Designing a minibinder for a Streptomyces STAS domain protein

The binder covers a mostly helical surface of this STAS domain-containing protein, where a largely nonpolar patch lies between acidic side chains and arginines.

Target sequence: MEATHARTAQEAVVTLDPHRSTQNAPVWIAEAGGRHAVLAFSGTLDSDALQVLEELLMDPRLREPTDWTLEMSGLENIDLASAYALMRAVTRAPKPVSLTVRGARPAVHRVLRQAGLDTVVTYAE

Starting binder, 67 residues: SERERLIRQYRLIQRWRRMAAREARRIIARAEPGDERAARQLRAIRRMRRFLRDDLAEVVRRLREAA

A model of the two together, with the target as the first chain:
Amino acid sequence: MEATHARTAQEAVVTLDPHRSTQNAPVWIAEAGGRHAVLAFSGTLDSDALQVLEELLMDPRLREPTDWTLEMSGLENIDLASAYALMRAVTRAPKPVSLTVRGARPAVHRVLRQAGLDTVVTYAE
Amino acid sequence: SERERLIRQYRLIQRWRRMAAREARRIIARAEPGDERAARQLRAIRRMRRFLRDDLAEVVRRLREAA
Repeated sequence: MEATHARTAQEAVVTLDPHRSTQNAPVWIAEAGGRHAVLAFSGTLDSDALQVLEELLMDPRLREPTDWTLEMSGLENIDLASAYALMRAVTRAPKPVSLTVRGARPAVHRVLRQAGLDTVVTYAE
Repeated sequence: SERERLIRQYRLIQRWRRMAAREARRIIARAEPGDERAARQLRAIRRMRRFLRDDLAEVVRRLREAA
């Protein structure tokens, strides 16, 4: 809600204190505007984080963008249920989604391939 | 074609159902008594299997209507 007072006269949405309270979150929307959305990941995405992931995937900001980037350089591990939730969100999107995965480590890359995301994904360093 | 796309979707869902079942068996086989982490993992897999069941029913319905 409220932007921090810290740096400028503008109320910066990205610096809202709720974002700080979610800094421990394994996934968040880093950007959402126009046709592009960025989902950032950190730590481990397992059953403890699944509800957070699924709630984020229902965020209205993800309904219009058709180009999604998954920033995964901070992601150590992802389990099967979480990879499925990602795959389901992408394939059930109202419009076809072009998906780019950045920085996925080998263990994460392997799970995403098992999830079938490799059929709709561009991998980048 | 629409029918070919639905058949591919049907096969993908069935593959996922097999993977989910295998993962559930793996978690059960490795769990120690009172393992709350394993219990959470199993609940997540069971929920995934419910979604897959519903998706499969929808694909089958559409395939029958396209026939």

The binder's first helix sets W16 against target L80, Y84, M87 and A115. Its second helix packs on target L80, Y84 and R88 and forms salt bridges on either side. All structures and outcomes here are computed, with each verdict resting on a predicted interface score rather than an experiment. Each candidate makes substitutions in the best binder so far, called the reference.

1. Problem: What do M19F and L52W do? Solution: They are predicted to impair binding severely. M19 grazes target L80 and Q114, and L52 rests on target Y84. With both enlarged, no reliable pose emerges, perhaps because the rings crowd the interface.

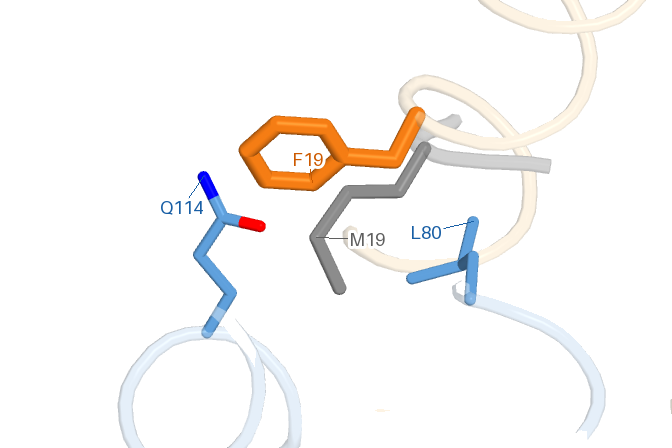
M19F overlaid on the earlier pose near target L80 and Q114, with the old side chain gray, the new orange and target residues blue. Each close-up shows one of several predicted models, with close polar atoms joined by dashes; some don't hold up in repeat predictions, and the text doesn't count them.

2. Problem: How do E23K and R40E fare? Solution: The candidate is far inferior by the score. Position 23 loses its packing on target L80, while R40's salt bridge to target D48 gives way to two neighboring negative charges. Repulsion is a likely contributor.

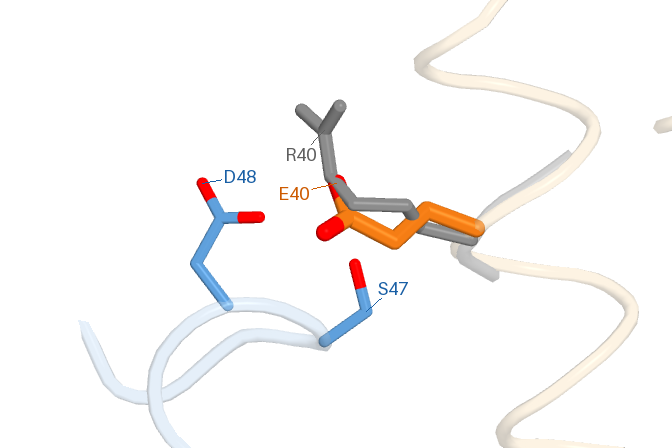
R40E beside target S47 and D48.

3. Problem: What follows from W16F, M19L, R30A and F51H? Solution: They are predicted to improve binding, and become part of the reference. F16 gives up tryptophan's hydrogen bond to the target A115 backbone but keeps the packing and adds target A83. L19 settles on target L80 and A115, H51 keeps target R88 but leaves Y84, and position 30 stays free of steady contact. Snugger nonpolar packing may explain the gain, though no substitution is isolated.

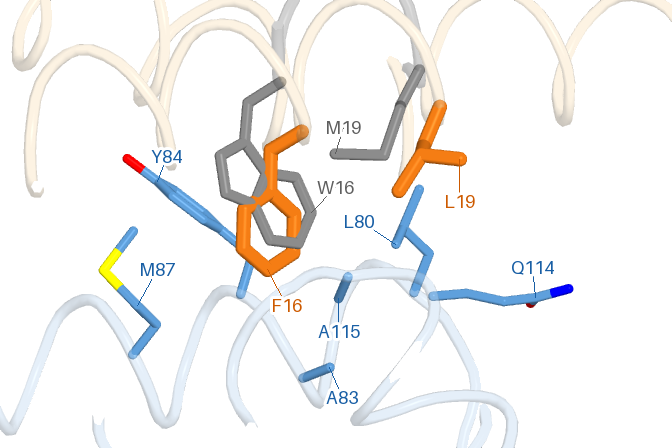
W16F and M19L among target L80, A83, Y84, M87 and A115.

4. Problem: What is the effect of F16Y and R47K? Solution: The pair is predicted to be harmful. K47 preserves the salt bridge to target E54, but Y16 loses target A83. Its added hydroxyl may suit this nonpolar patch poorly.

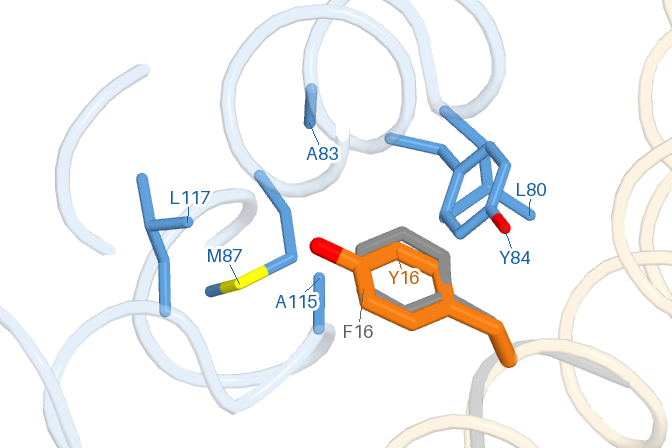
F16Y near target L80, A83, Y84 and M87.

5. Problem: What about F16Y, L19V, M48F and L52I? Solution: The result is far inferior by the score. These positions all pack on target L80, Y84 or both, and reshaping them together leaves no dependable pose. The responsible substitution cannot be singled out.

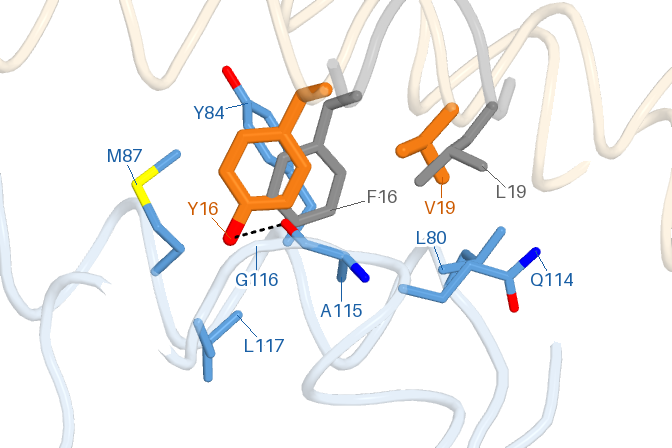
F16Y and L19V near target L80, Y84 and A115.

6. Problem: How does the binder take L12Y, I13F, R47K and L52F? Solution: Predicted binding is greatly impaired. Y12 moves from target G116 to T91 and V120, F13 reaches target R88, T91 and R92, and F52 adds R88, while K47 keeps its salt bridge. However, the pose shifts, and F16 loses target L80 and A83. The new rings seem to gain contacts by displacing the binder.

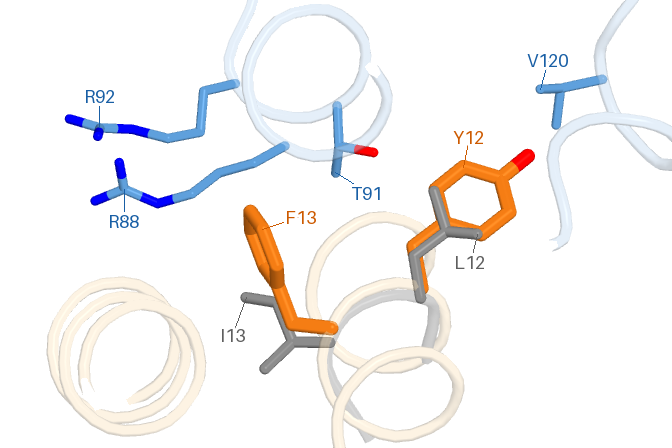
L12Y and I13F near target R88, T91, R92 and V120, with the old binder overlaid on the new pose.

7. Problem: What comes of A20N, R40M, H51E and L52F? Solution: By the score, this candidate is inferior. M40 loses the salt bridge to target D48. E51 pairs with target R88 but sits near the like-charged target E54, while positions 20 and 52 keep their contacts. The charge changes plausibly cost more than they return.

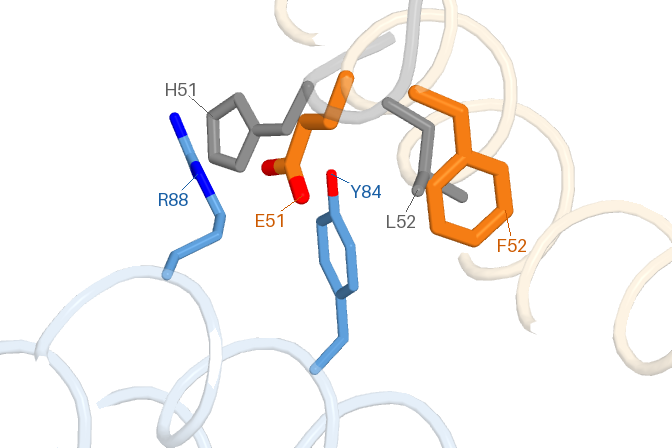
H51E and L52F beside target Y84 and R88.

8. Problem: What do Q9L and R15N bring? Solution: They are predicted to be helpful and are carried forward. L9 packs on target T91, as glutamine did. R15 hydrogen-bonds to the backbone of target Q114, whereas the shorter N15 bonds to that of both Q114 and A115. Binder H51 also gains hydrogen bonds to target Y84 and R88, so better polar pairing may contribute.

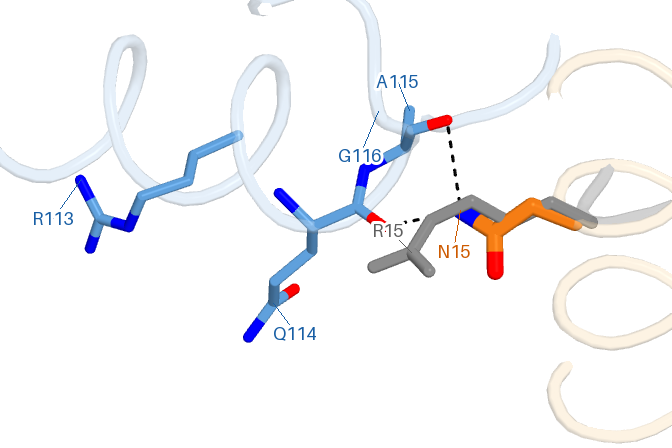
R15N beside target Q114, A115 and G116.

9. Problem: How do L12K and E23L compare with the reference? Solution: They are far inferior by the score, and the model cannot place the binder confidently. L12 packs on target M87 and G116, where a charge may be unwelcome. E23 has no steady contact to lose, but its replacement could still matter.

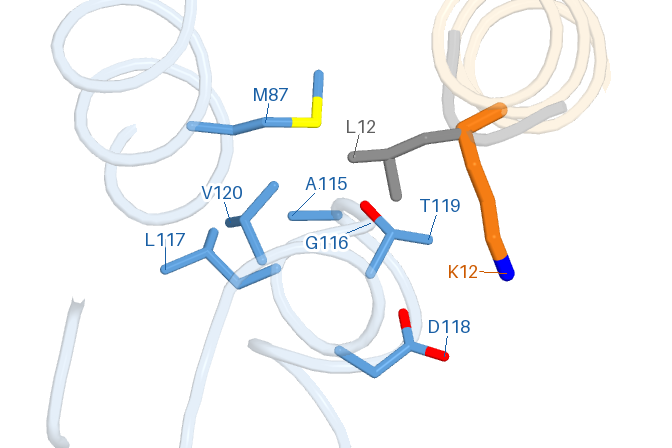
L12K near target M87, G116 and V120.

10. Problem: What happens with R17L, E23L and A67S? Solution: A large impairment of binding is predicted. None of the original residues touches the target steadily, and among the replacements only L23 brushes target L80. Binder L52 loses a backbone hydrogen bond to target Y84, but the contacts hardly explain so large a drop.

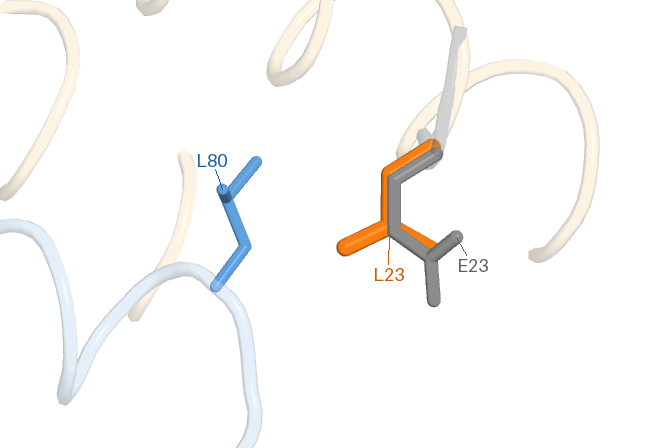
E23L near target L80.

11. Problem: Where do L12A, M48A and L52A lead? Solution: The candidate is superior by the score and becomes the reference. A12 trades target M87 and G116 for T119, A48 keeps only target A81, and A52 still packs on target Y84. Binder I45 now reaches target L80 and A81, and binder R37 adds a salt bridge to target D48, although N15's hydrogen bonds and L9's packing are lost. Smaller side chains may let the helices seat better.

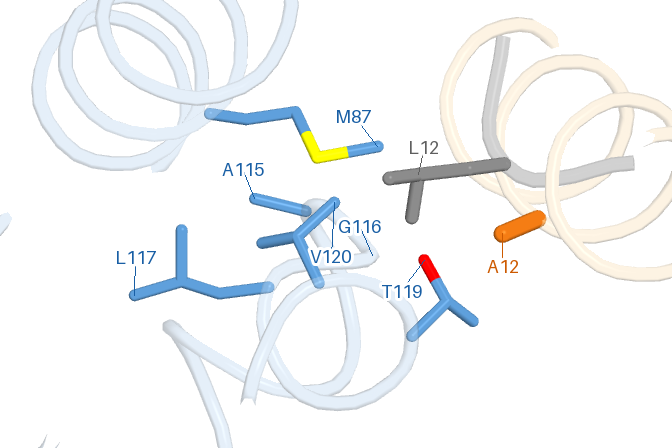
L12A near target M87, G116 and T119.

12. Problem: What do R5V, L9I, F16R and H51Q change? Solution: They are predicted to be very harmful, leaving no credible pose. R5 and L9 have little contact, but F16 packs on target L80, Y84 and A115, and H51 hydrogen-bonds to target R88. Placing a charge on the nonpolar patch is a likely problem.

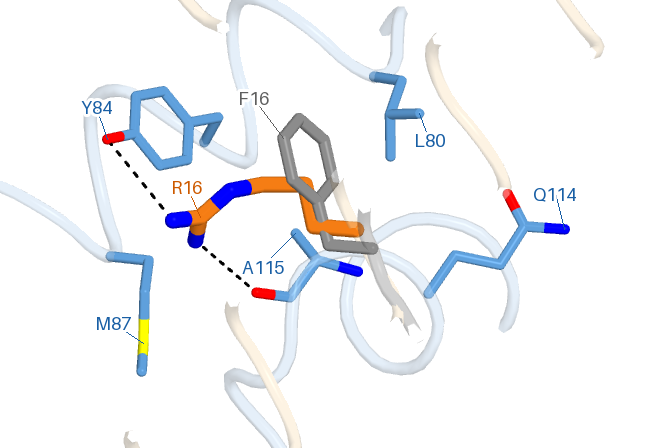
F16R among target L80, Y84, M87 and A115.

13. Problem: And L9M, F16R and R47M? Solution: Predicted binding suffers heavily, again without a trustworthy pose. Methionine cannot keep R47's salt bridge to target E54. The recurrence of F16R strengthens the suspicion against it without isolating it.

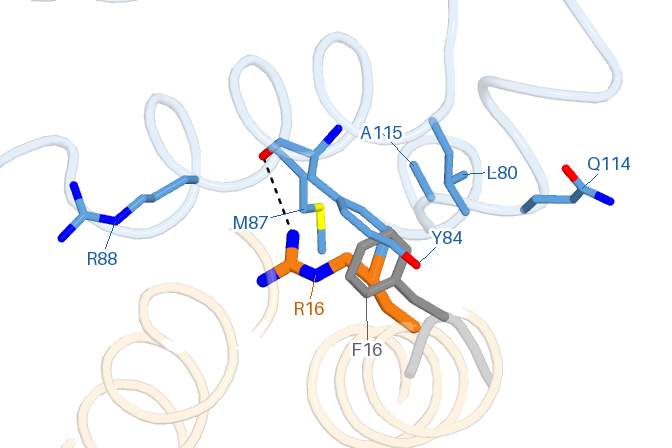
F16R near target L80, Y84, R88 and A115.

14. Problem: How do R5L, F16E, A44Y and A48N perform? Solution: The score rates them far inferior, and the pose is uncertain. Glutamate replaces the ring on the nonpolar patch, while larger, more polar residues replace two alanines near target A81. Both burying a charge and crowding could be responsible.

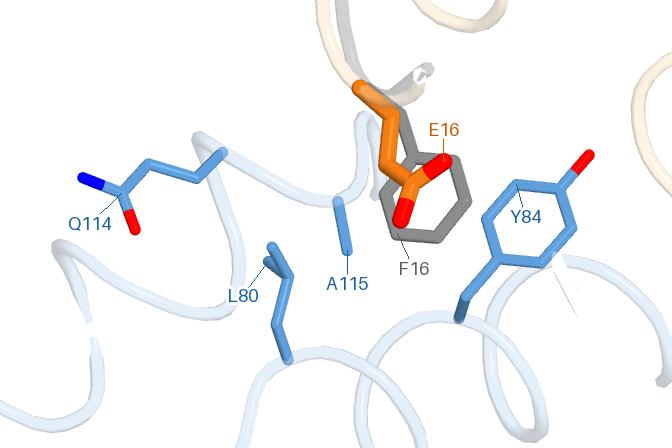
F16E overlaid on the earlier pose near target L80, Y84 and A115.

15. Problem: What results from R37K and A48I? Solution: They are predicted to impair binding. K37 keeps the salt bridges to target D46 and D48, and I48 extends from target A81 to Y84 and A85. Yet binder I45 loses target L80 and A81, and F16 loses target A115, suggesting that bulk at 48 compromises packing elsewhere.

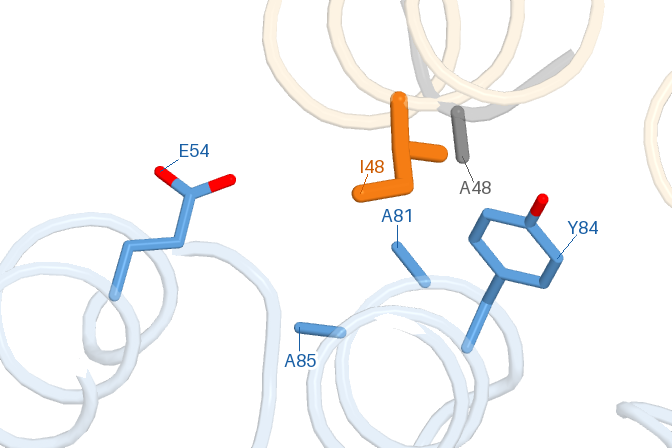
A48I against target A81, Y84 and A85.

16. Problem: What about E23D, R40Q, R47S and A52Y? Solution: The set is predicted to be strongly harmful, with no convincing pose. It removes the arginines paired with target D48 and E54, puts a large ring where alanine meets target Y84, and shortens a residue grazing target L80. Lost attraction and crowding are both plausible causes.

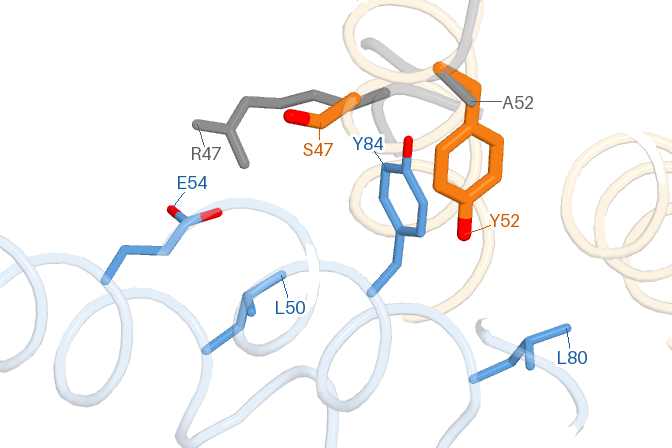
A52Y and R47S overlaid on the earlier pose near target L50, E54 and Y84.

17. Problem: How do R5K, L19K, A20G and D55N turn out? Solution: They are inferior by the score. Contacts at 5, 19 and 20 are unchanged, though glycine may loosen the helix. N55 keeps the hydrogen bond to target Y84 but loses the salt bridge to target R88, and binder H51 loses its hydrogen bond to that arginine. The negative charge at 55 probably matters.

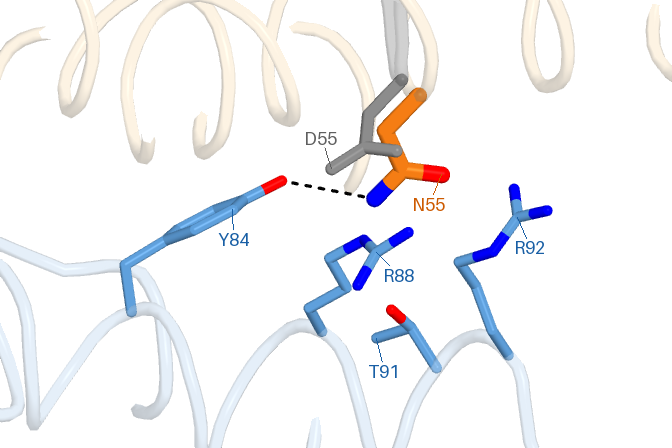
D55N beside target Y84 and R88.

18. Problem: What do R5L, R40H and D55E do? Solution: Binding is predicted to weaken. L5 skims target T119, and H40 exchanges the salt bridge to target D48 for packing and a hydrogen bond to the target S47 backbone. E55 pairs with target R88 and R92 but loses the hydrogen bond to Y84, so charge alone may not suffice there.

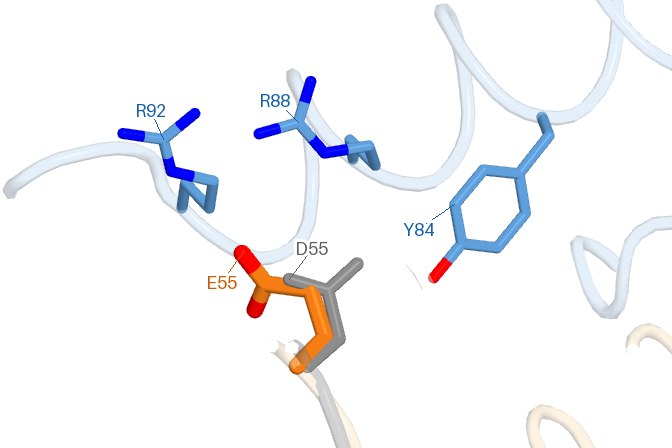
D55E beside target Y84, R88 and R92.

The best design is candidate 11, which also carries the substitutions of candidates 3 and 8. It is far superior to the start by the score, and its interface is confidently predicted.

Final sequence: SERERLIRLYRAIQNFRRLAAREARRIIAAAEPGDERAARQLRAIRRARRHARDDLAEVVRRLREAA

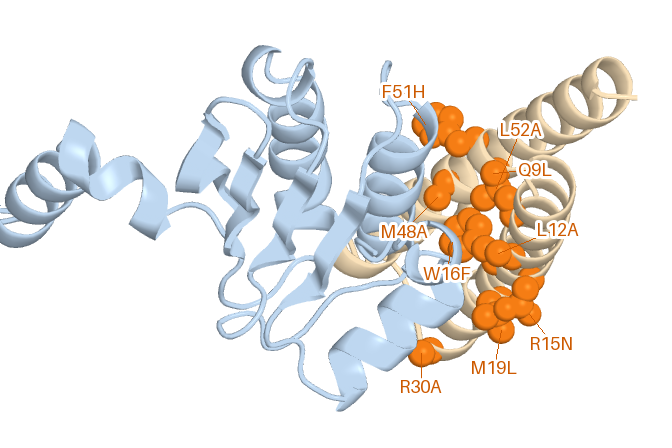
The final complex, with the target pale blue, the binder pale orange and side chains that differ from the start as orange spheres.

What does this target want from a binder? The predictions favor a nonpolar center, with phenylalanine at binder position 16 on target L80, Y84 and A115, supported by L19 on target Q114 and I45 on target L80 and A81. Around it they favor small side chains, with alanine at 12, 48 and 52.

At the edges, the predictions favor complementary charge: arginines at 37, 40 and 47 facing target D46, D48 and E54, histidine at 51 hydrogen-bonding to target R88, and aspartate at 55 engaging both target Y84 and R88.

They disfavor charge at 16, large rings at 12, 48 or 52, an acid facing target D48, and the loss of edge salt bridges. Every candidate replacing E23 also fares far worse, for reasons the contacts leave unclear. Since the substitutions always come in groups, these preferences are inferences about individual positions.